The target is a DUF2019 domain-containing protein from Hyphomicrobiales.

Target sequence: MTRTKLASMSVPQLVELFTAIGLNQYTARMGDDIAKYNRLFDEMTLVVGELQRRAGDQRSALIKLYDHPNIQVRLAAAKKTLALAPSQARQLIEAVAGSGQPVYAGDAGMCLWALDQGIFKPA

Starting nanobody, numbered sequentially along the chain: QVQLVESGGGLVQPGGSLRLSCAASGFTSSIYSMGWFRQDPGKEREFVAALIGSDGEPAYADSVKGRFTISRDNAKNTLYLQMNNPKPEDTAVYYCARFEQDSYSHSGPPKEYWGQGTQVTVSS

Structure prediction before any mutation:
């Protein structure tokens, strides 16, 4: 995945790619494939960076994923839009933290703690 | 027995570089953050950098952004802090910290584990 390839994609195509990466992260997480999960996180970071550099900061296009059926996709979308939609994104992260879903509930709780401590400062 | 052991501290000249290491052993939780904090005598412990949660999202204090880089090697269970262009005000004892959250819990603060600290002195 290259920045030149991402620059040629439409915003809807970038959102579809974000979603596909998130679904693959879910599978990697359930299979304890940490190396694959981390590579996919790096790829998602590039996709989000491309959305951010678009006029008007097109990361807002990820907000529609708050309703996605997959928990990894929802949580990733919320984390990546905290600077744009802080109340809505936090509300979703709180819902994941309270969901009882193994690993995801704890990870969402960790994100909330880091926000409250001033360690994580979304930009 | 869980353990965090910092190493790599010492004397460095302004504009030089130093790399701190924190070897973690005995930990079994997969839901954690790890980071570096620092403390001058008589002052409160100050956040420097962290990798947050399973994603390893990096976060930095404003005072070190662009100069310090946090990273980890999962195969070695080791956290790193690369300190480039250090300044005299970066002189402190640097502590490695690990924060663990239960897989199912969304309440309460995470469990905290701290290393013994390593001294970094930036000459003036």
């Amino acid at each position: 995945m290259t920045r030149t390839k991402l620059a040629s994609m439409s915003v809807p195509q970038l959102v579809e790619l974000f979603t596909a990466i998130g679904l693959n992260q879910y599978t990697a997480r359930m299979g304890d494939d940490i190396a694959k999960y981390n590579r996919l996180f790096d790829e998602m970071t590039l996709v989000v960076g491309e959305l951010q550099r678009r006029a008007g900061d097109q990361r807002s296009a990820l907000i529609k994923l708050y309703d996605h059926p997959n928990i990894q996709v929802r949580l990733a979308a919320a984390k990546k839009t905290l600077a744009l939609a802080p109340s809505q994104a936090r509300q979703l992260i709180e819902a994941v933290a309270g969901s009882g879903q193994p690993v995801y509930a704890g990870d969402a709780g960790m994100c909330l703690w880091a926000l409250d401590q001033g360690i994580f400062k979304p930009a | 027995q869980v353990q965090l052991v910092e190493s790599g501290g010492g004397l460095v000249q302004p504009g030089g570089s130093l790399r701190l290491s924190c070897a973690a052993s005995g930990f079994t939780s997969s839901i954690y953050s790890m980071g570096w904090f620092r403390q001058d005598p008589g002052k409160e412990r100050e956040f420097v950098a962290a990798l947050i949660g399973s994603d390893g999202e990096p976060a930095y204090a404003d005072s070190v952004k662009g100069r310090f880089t946090i990273s980890r090697d999962n195969a070695k269970n080791t956290l790193y802090l690369q300190m480039n262009n250090p300044k005299p005000e970066d002189t402190a004892v640097y502590y490695c910290a690990r924060f663990e959250q239960d897989s199912y819990s969304h309440s309460g603060p995470p469990k905290e584990y701290w290393g013994q600290g390593t001294q970094v002195t930036v000459s003036s």

Every structure and outcome here is computed, and none is measured.

## Variant 1

Asp55Thr + Phe99Leu + Ser103Asn replaces three binder residues. Asp55 hydrogen-bonds to target Tyr37 and forms a salt bridge with Lys79, Phe99 rests on target Trp113, and Ser103 makes backbone hydrogen bonds with target Val103 and Gly106. For predicted binding, the combination is strongly detrimental. No reliable pose emerges. Threonine cannot supply the salt bridge, which may contribute.

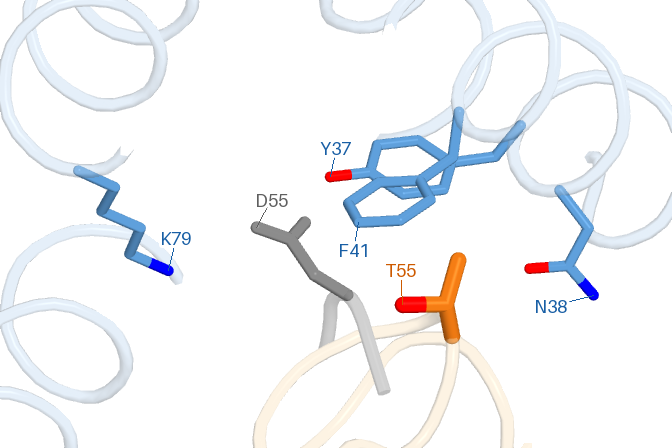
Asp55Thr near target Tyr37 and Lys79, with the old side chain gray, the new one orange and target residues blue. These views use one predicted model apiece and draw its polar contacts as dashes; the discussion ignores those that don't recur across predictions.

## Variant 2

In the binder, Ile31 lies against target Val103 and Gly106, Tyr32 grazes Met110, and Gln101 meets Gly106. Once Ile31Val + Tyr32His + Gln101Tyr is introduced, the nanobody is predicted to bind more tightly, and this becomes the working design.

Val31 adds target Asp107 to its contacts, His32 stays peripheral, and Tyr101 covers target Gly109 and Met110. Glycine leaves a helix surface open, which plausibly suits a flat ring, though the credit cannot be divided.

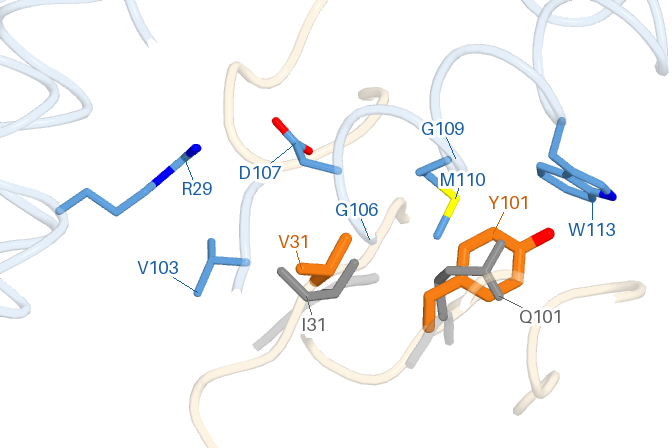
Ile31Val and Gln101Tyr beside target Val103, Gly106, Gly109 and Met110.

## Variant 3

Ser29Lys + Glu100Leu + Tyr101Arg changes two binder residues with little or no target contact, along with the ring on target Gly109 and Met110. The predicted result is far inferior to the working design. The model finds no convincing pose. Charged arginine may suit that nonpolar patch poorly.

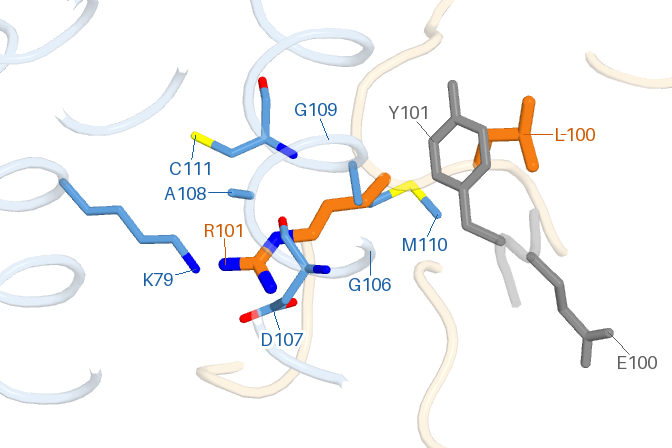
Tyr101Arg and Glu100Leu, laid onto the earlier pose, near target Gly109 and Met110.

## Variant 4

Val31Pro + Asp55Thr + Phe99Tyr alters the binder's contacts with target Val103, Lys79 and Trp113, respectively. Put simply, the variant is expected to stick much less tightly. Its placement is uncertain. The salt-bridging aspartate is gone again, but proline could also distort CDR1.

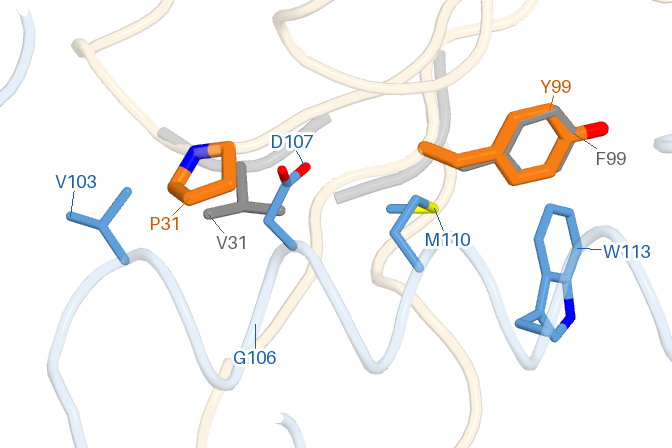
Phe99Tyr and Val31Pro, laid onto the earlier pose, near target Trp113 and Val103.

## Variant 5

Phe99Leu + Tyr101Trp + Tyr104Arg replaces the CDR3 rings that touch target Trp113, Met110 and Pro102. According to the prediction, the binder becomes far worse at holding the target.

Leu99 and Trp101 keep those contacts, but Arg104 finds no steady partner. Elsewhere, binder Glu57 loses its salt bridge to target Lys80, Ser33 leaves Met110, and Ser103 loses its backbone bond to Val103. Reshaping CDR3 seems to unsettle the other loops.

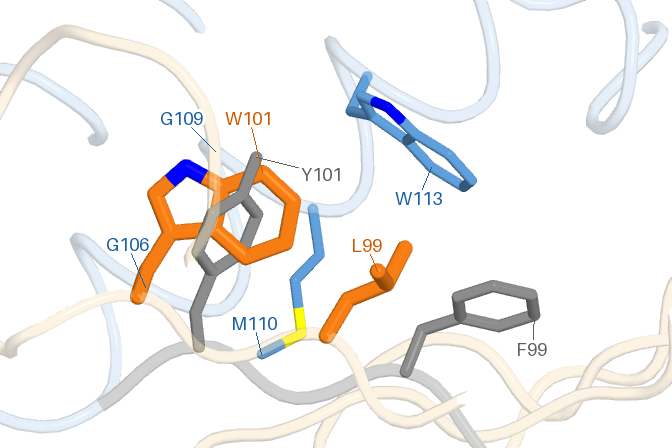
Tyr101Trp and Phe99Leu against target Gly109, Met110 and Trp113.

## Variant 6

Tyr101Ile alone replaces the binder's ring over target Gly109 and Met110. As far as modelled binding goes, it is highly detrimental. No dependable pose remains. Hydrophobicity is evidently not enough here, and branched isoleucine probably lacks tyrosine's reach and flat face.

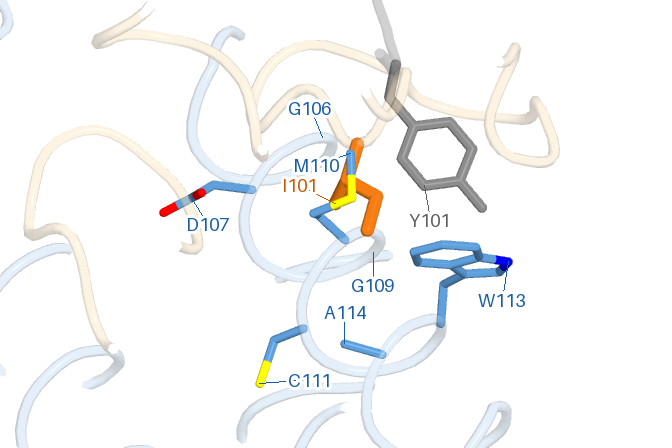
Tyr101Ile, laid onto the earlier pose, near target Gly109 and Met110.

## Variant 7

Gly56Asn adds a side chain in CDR2, where the glycine only brushes target Phe41. With it, the nanobody becomes a tighter binder in the prediction, and the substitution joins the working design. Asn56 makes only glancing contact with target Asn38, so contacts do not explain the gain.

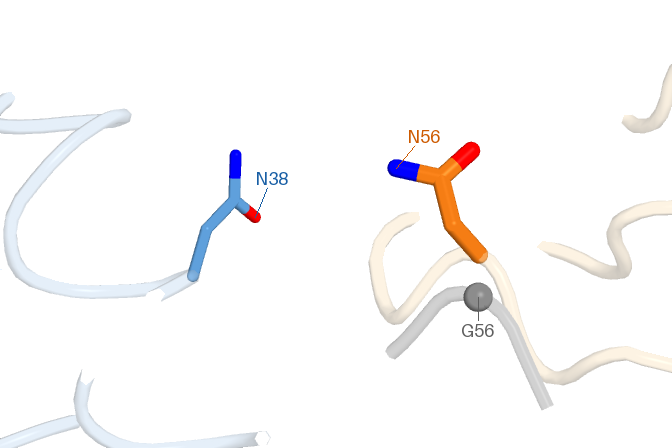
Gly56Asn beside target Asn38.

## Variant 8

His32Tyr + Ser103Glu + Tyr104Asn changes the binder's light touch on target Met110, its backbone bonds to Val103 and Gly106, and its ring on Pro102. Predicted binding is inferior to that of the working design.

Tyr32 stays marginal and Asn104 merely skims the target around Pro102. Glu103 keeps the bond to target Val103 but not Gly106, which may account for some of the decline.

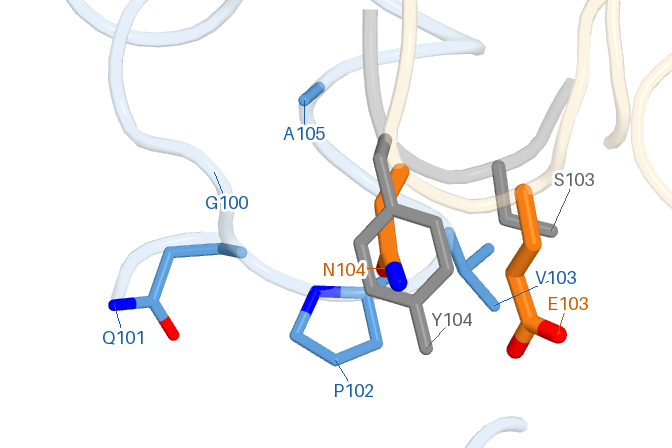
Ser103Glu and Tyr104Asn near target Pro102 and Val103.

## Variant 9

Binder Val31 touches target Val103 and Gly106, while Ser33 and Tyr101 both meet Met110. Val31Ser + Ser33Val + Tyr101Phe makes the binder stick far less tightly in the model. It has no trustworthy pose. Reduced nonpolar contact at 31, added bulk at 33 or the missing hydroxyl at 101 could each matter.

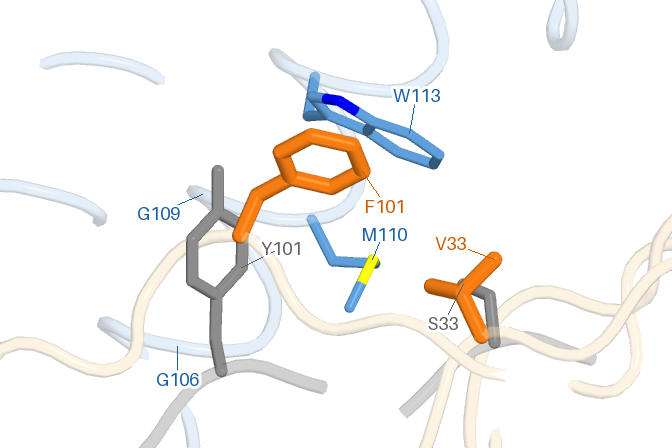
Tyr101Phe and Ser33Val, laid onto the earlier pose, near target Gly109 and Met110.

## Variant 10

Ser33Ile enlarges a small binder residue lying against target Met110. The prediction has the binder holding the target much less well.

Ile33 reaches both Met110 and Trp113 on the target, while binder Val31 trades target Val103 for Met110. In this setting the extra bulk may displace CDR1, outweighing the added contact.

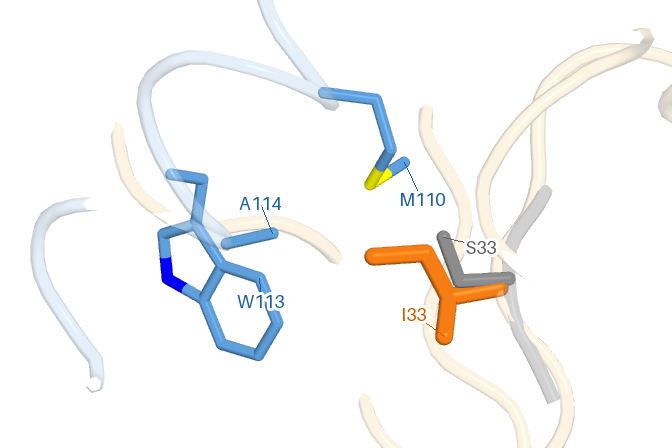
Ser33Ile against target Met110 and Trp113.

## Variant 11

Binder Gly53 grazes target Asp107 and Met110, Phe99 sits on Met110 and Trp113, and Asp102 brushes Gly106. For computed binding, Gly53Leu + Phe99Leu + Asp102Glu is severely detrimental.

Leu99 retains its partners, but Leu53 and Glu102 have no steady ones. The pose shifts, breaking hydrogen bonds from binder Ser54 and Asp55 to target Asp107 and Tyr37. Position 53 may have no room for leucine.

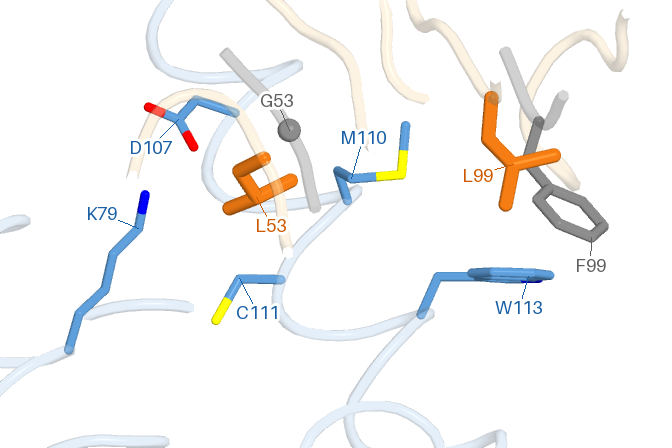
Phe99Leu and Gly53Leu near target Asp107, Met110 and Trp113.

## Variant 12

Binder Ile52 nestles against target Ala114, Ile119 and Phe120, Glu57 pairs with Lys80, and Tyr104 touches Pro102. Once Ile52Leu + Glu57Thr + Tyr104His is introduced, the nanobody is predicted to be a far weaker binder. No pose is assigned with confidence. Threonine removes a charge pair, and leucine may fit the hydrophobic patch differently.

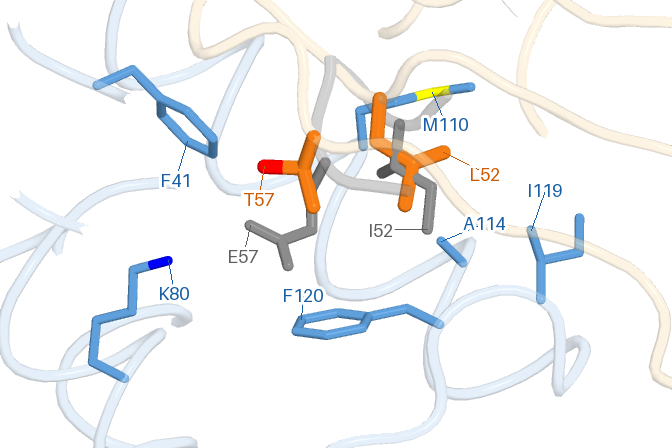
Ile52Leu and Glu57Thr near target Lys80, Ile119 and Phe120.

## Variant 13

Glu57Val + Ser103Glu + Tyr104Met replaces the binder residues that engage target Lys80, Val103 and Pro102. Modelled binding is far inferior to that of the working design, with no settled pose. The two changes in CDR3 cannot be excluded, but losing the partner for target Lys80 is again a plausible cause.

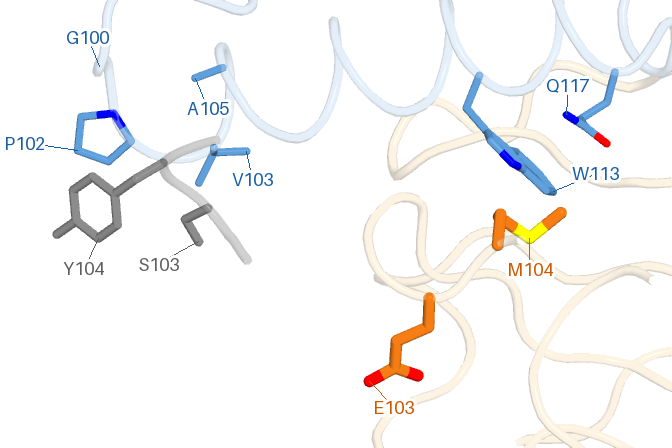
Ser103Glu and Tyr104Met, laid onto the earlier pose, near target Pro102 and Val103.

## Variant 14

Binder Ser33 touches target Met110, Ser54 hydrogen-bonds to Asp107, and Tyr104 rests on Pro102. Put simply, Ser33Ile + Ser54Ile + Tyr104Gly is predicted to make the binder stick more tightly, and all three enter the working design.

Ile33 spans target Met110 and Trp113. Ile54 contacts target Arg29, Tyr37, Val103, Tyr104 and Asp107, while its backbone hydrogen-bonds to Arg29 and Asp107. Gly104 has no steady contact, but binder Tyr101 gains a hydrogen bond to the backbone of target Gly109, and His106 moves from Ala97 to Ala105 and Gly106.

Since Ser33Ile alone fares badly, the gain depends on one or both companions. Ile54 may fill space that serine leaves empty, and glycine may let CDR3 resettle.

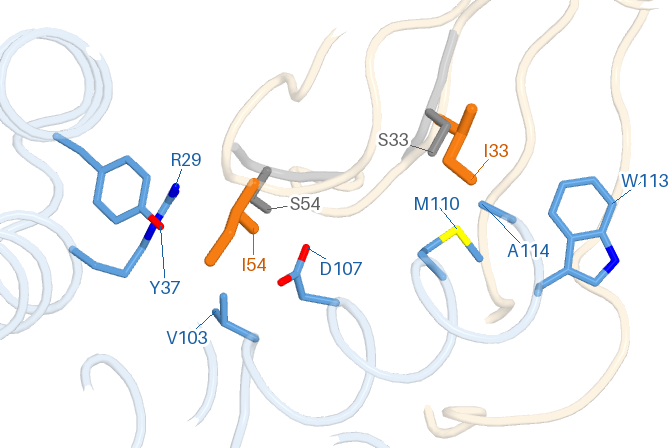
Ser54Ile and Ser33Ile among target Arg29, Tyr37, Asp107, Met110 and Trp113.

## Variant 15

Ile33Glu + Tyr101Trp + Pro110Val changes three binder residues surrounding target Met110, two of which also touch Trp113. According to the prediction, the binder becomes much worse at holding the target.

The pose moves and Val110 has no steady contact. Trp101 loses tyrosine's hydrogen bond to target Gly109, and Glu33 places a charge against Met110 and Trp113, probably an unfavorable setting for it.

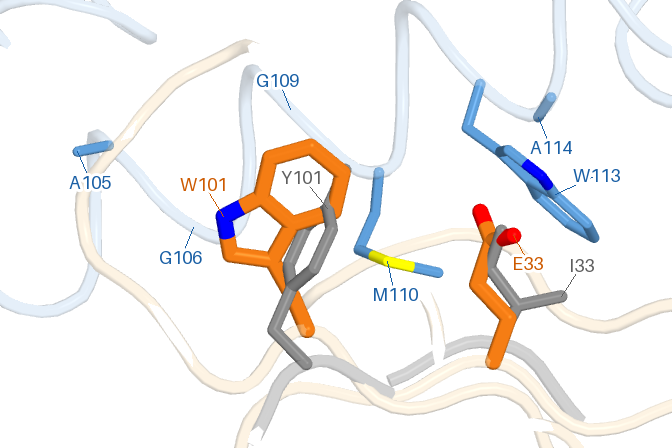
Tyr101Trp and Ile33Glu near target Gly109, Met110 and Trp113.

## What the predictions favor

The best design is variant 14, which carries Ile31Val + Tyr32His + Ser33Ile + Ser54Ile + Gly56Asn + Gln101Tyr + Tyr104Gly. It has a confidently modelled interface and is predicted to bind far better than the starting nanobody.

Final sequence: QVQLVESGGGLVQPGGSLRLSCAASGFTSSVHIMGWFRQDPGKEREFVAALIGIDNEPAYADSVKGRFTISRDNAKNTLYLQMNNPKPEDTAVYYCARFEYDSGSHSGPPKEYWGQGTQVTVSS

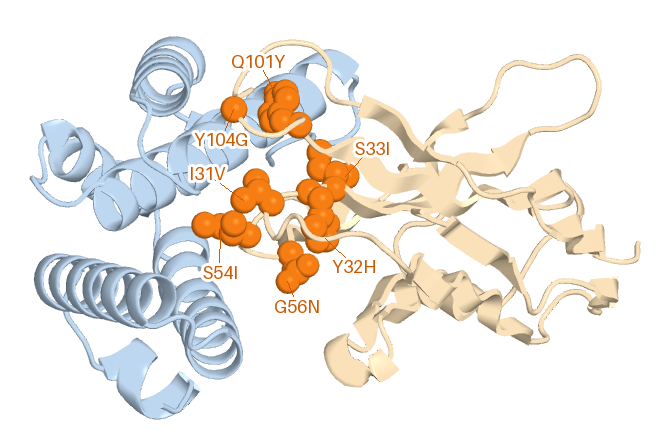
The final complex, with the target pale blue, the binder pale orange and side chains that differ from the start as orange spheres.

The predictions favor nonpolar cover for target Met110 and Trp113, supplied by binder Phe99, Pro110 and Ile33, the last only alongside the changes at 54 and 104. Position 101 does best with tyrosine, which lies over target Gly109 and hydrogen-bonds to its backbone. Binder Val31 and Ile54 pack around target Val103 and Asp107, while Phe47, Ile52 and Ala59 gather at target Ile119.

On the polar side, the models favor acidic residues at binder 55 and 57, facing target Lys79 and Lys80, and asparagine over glycine at 56. They argue against isoleucine at 101 or isoleucine introduced alone at 33. Removing either acid, replacing Phe99, enlarging Gly53 or placing a charge against target Met110 also looks risky, though those changes appear only in combinations.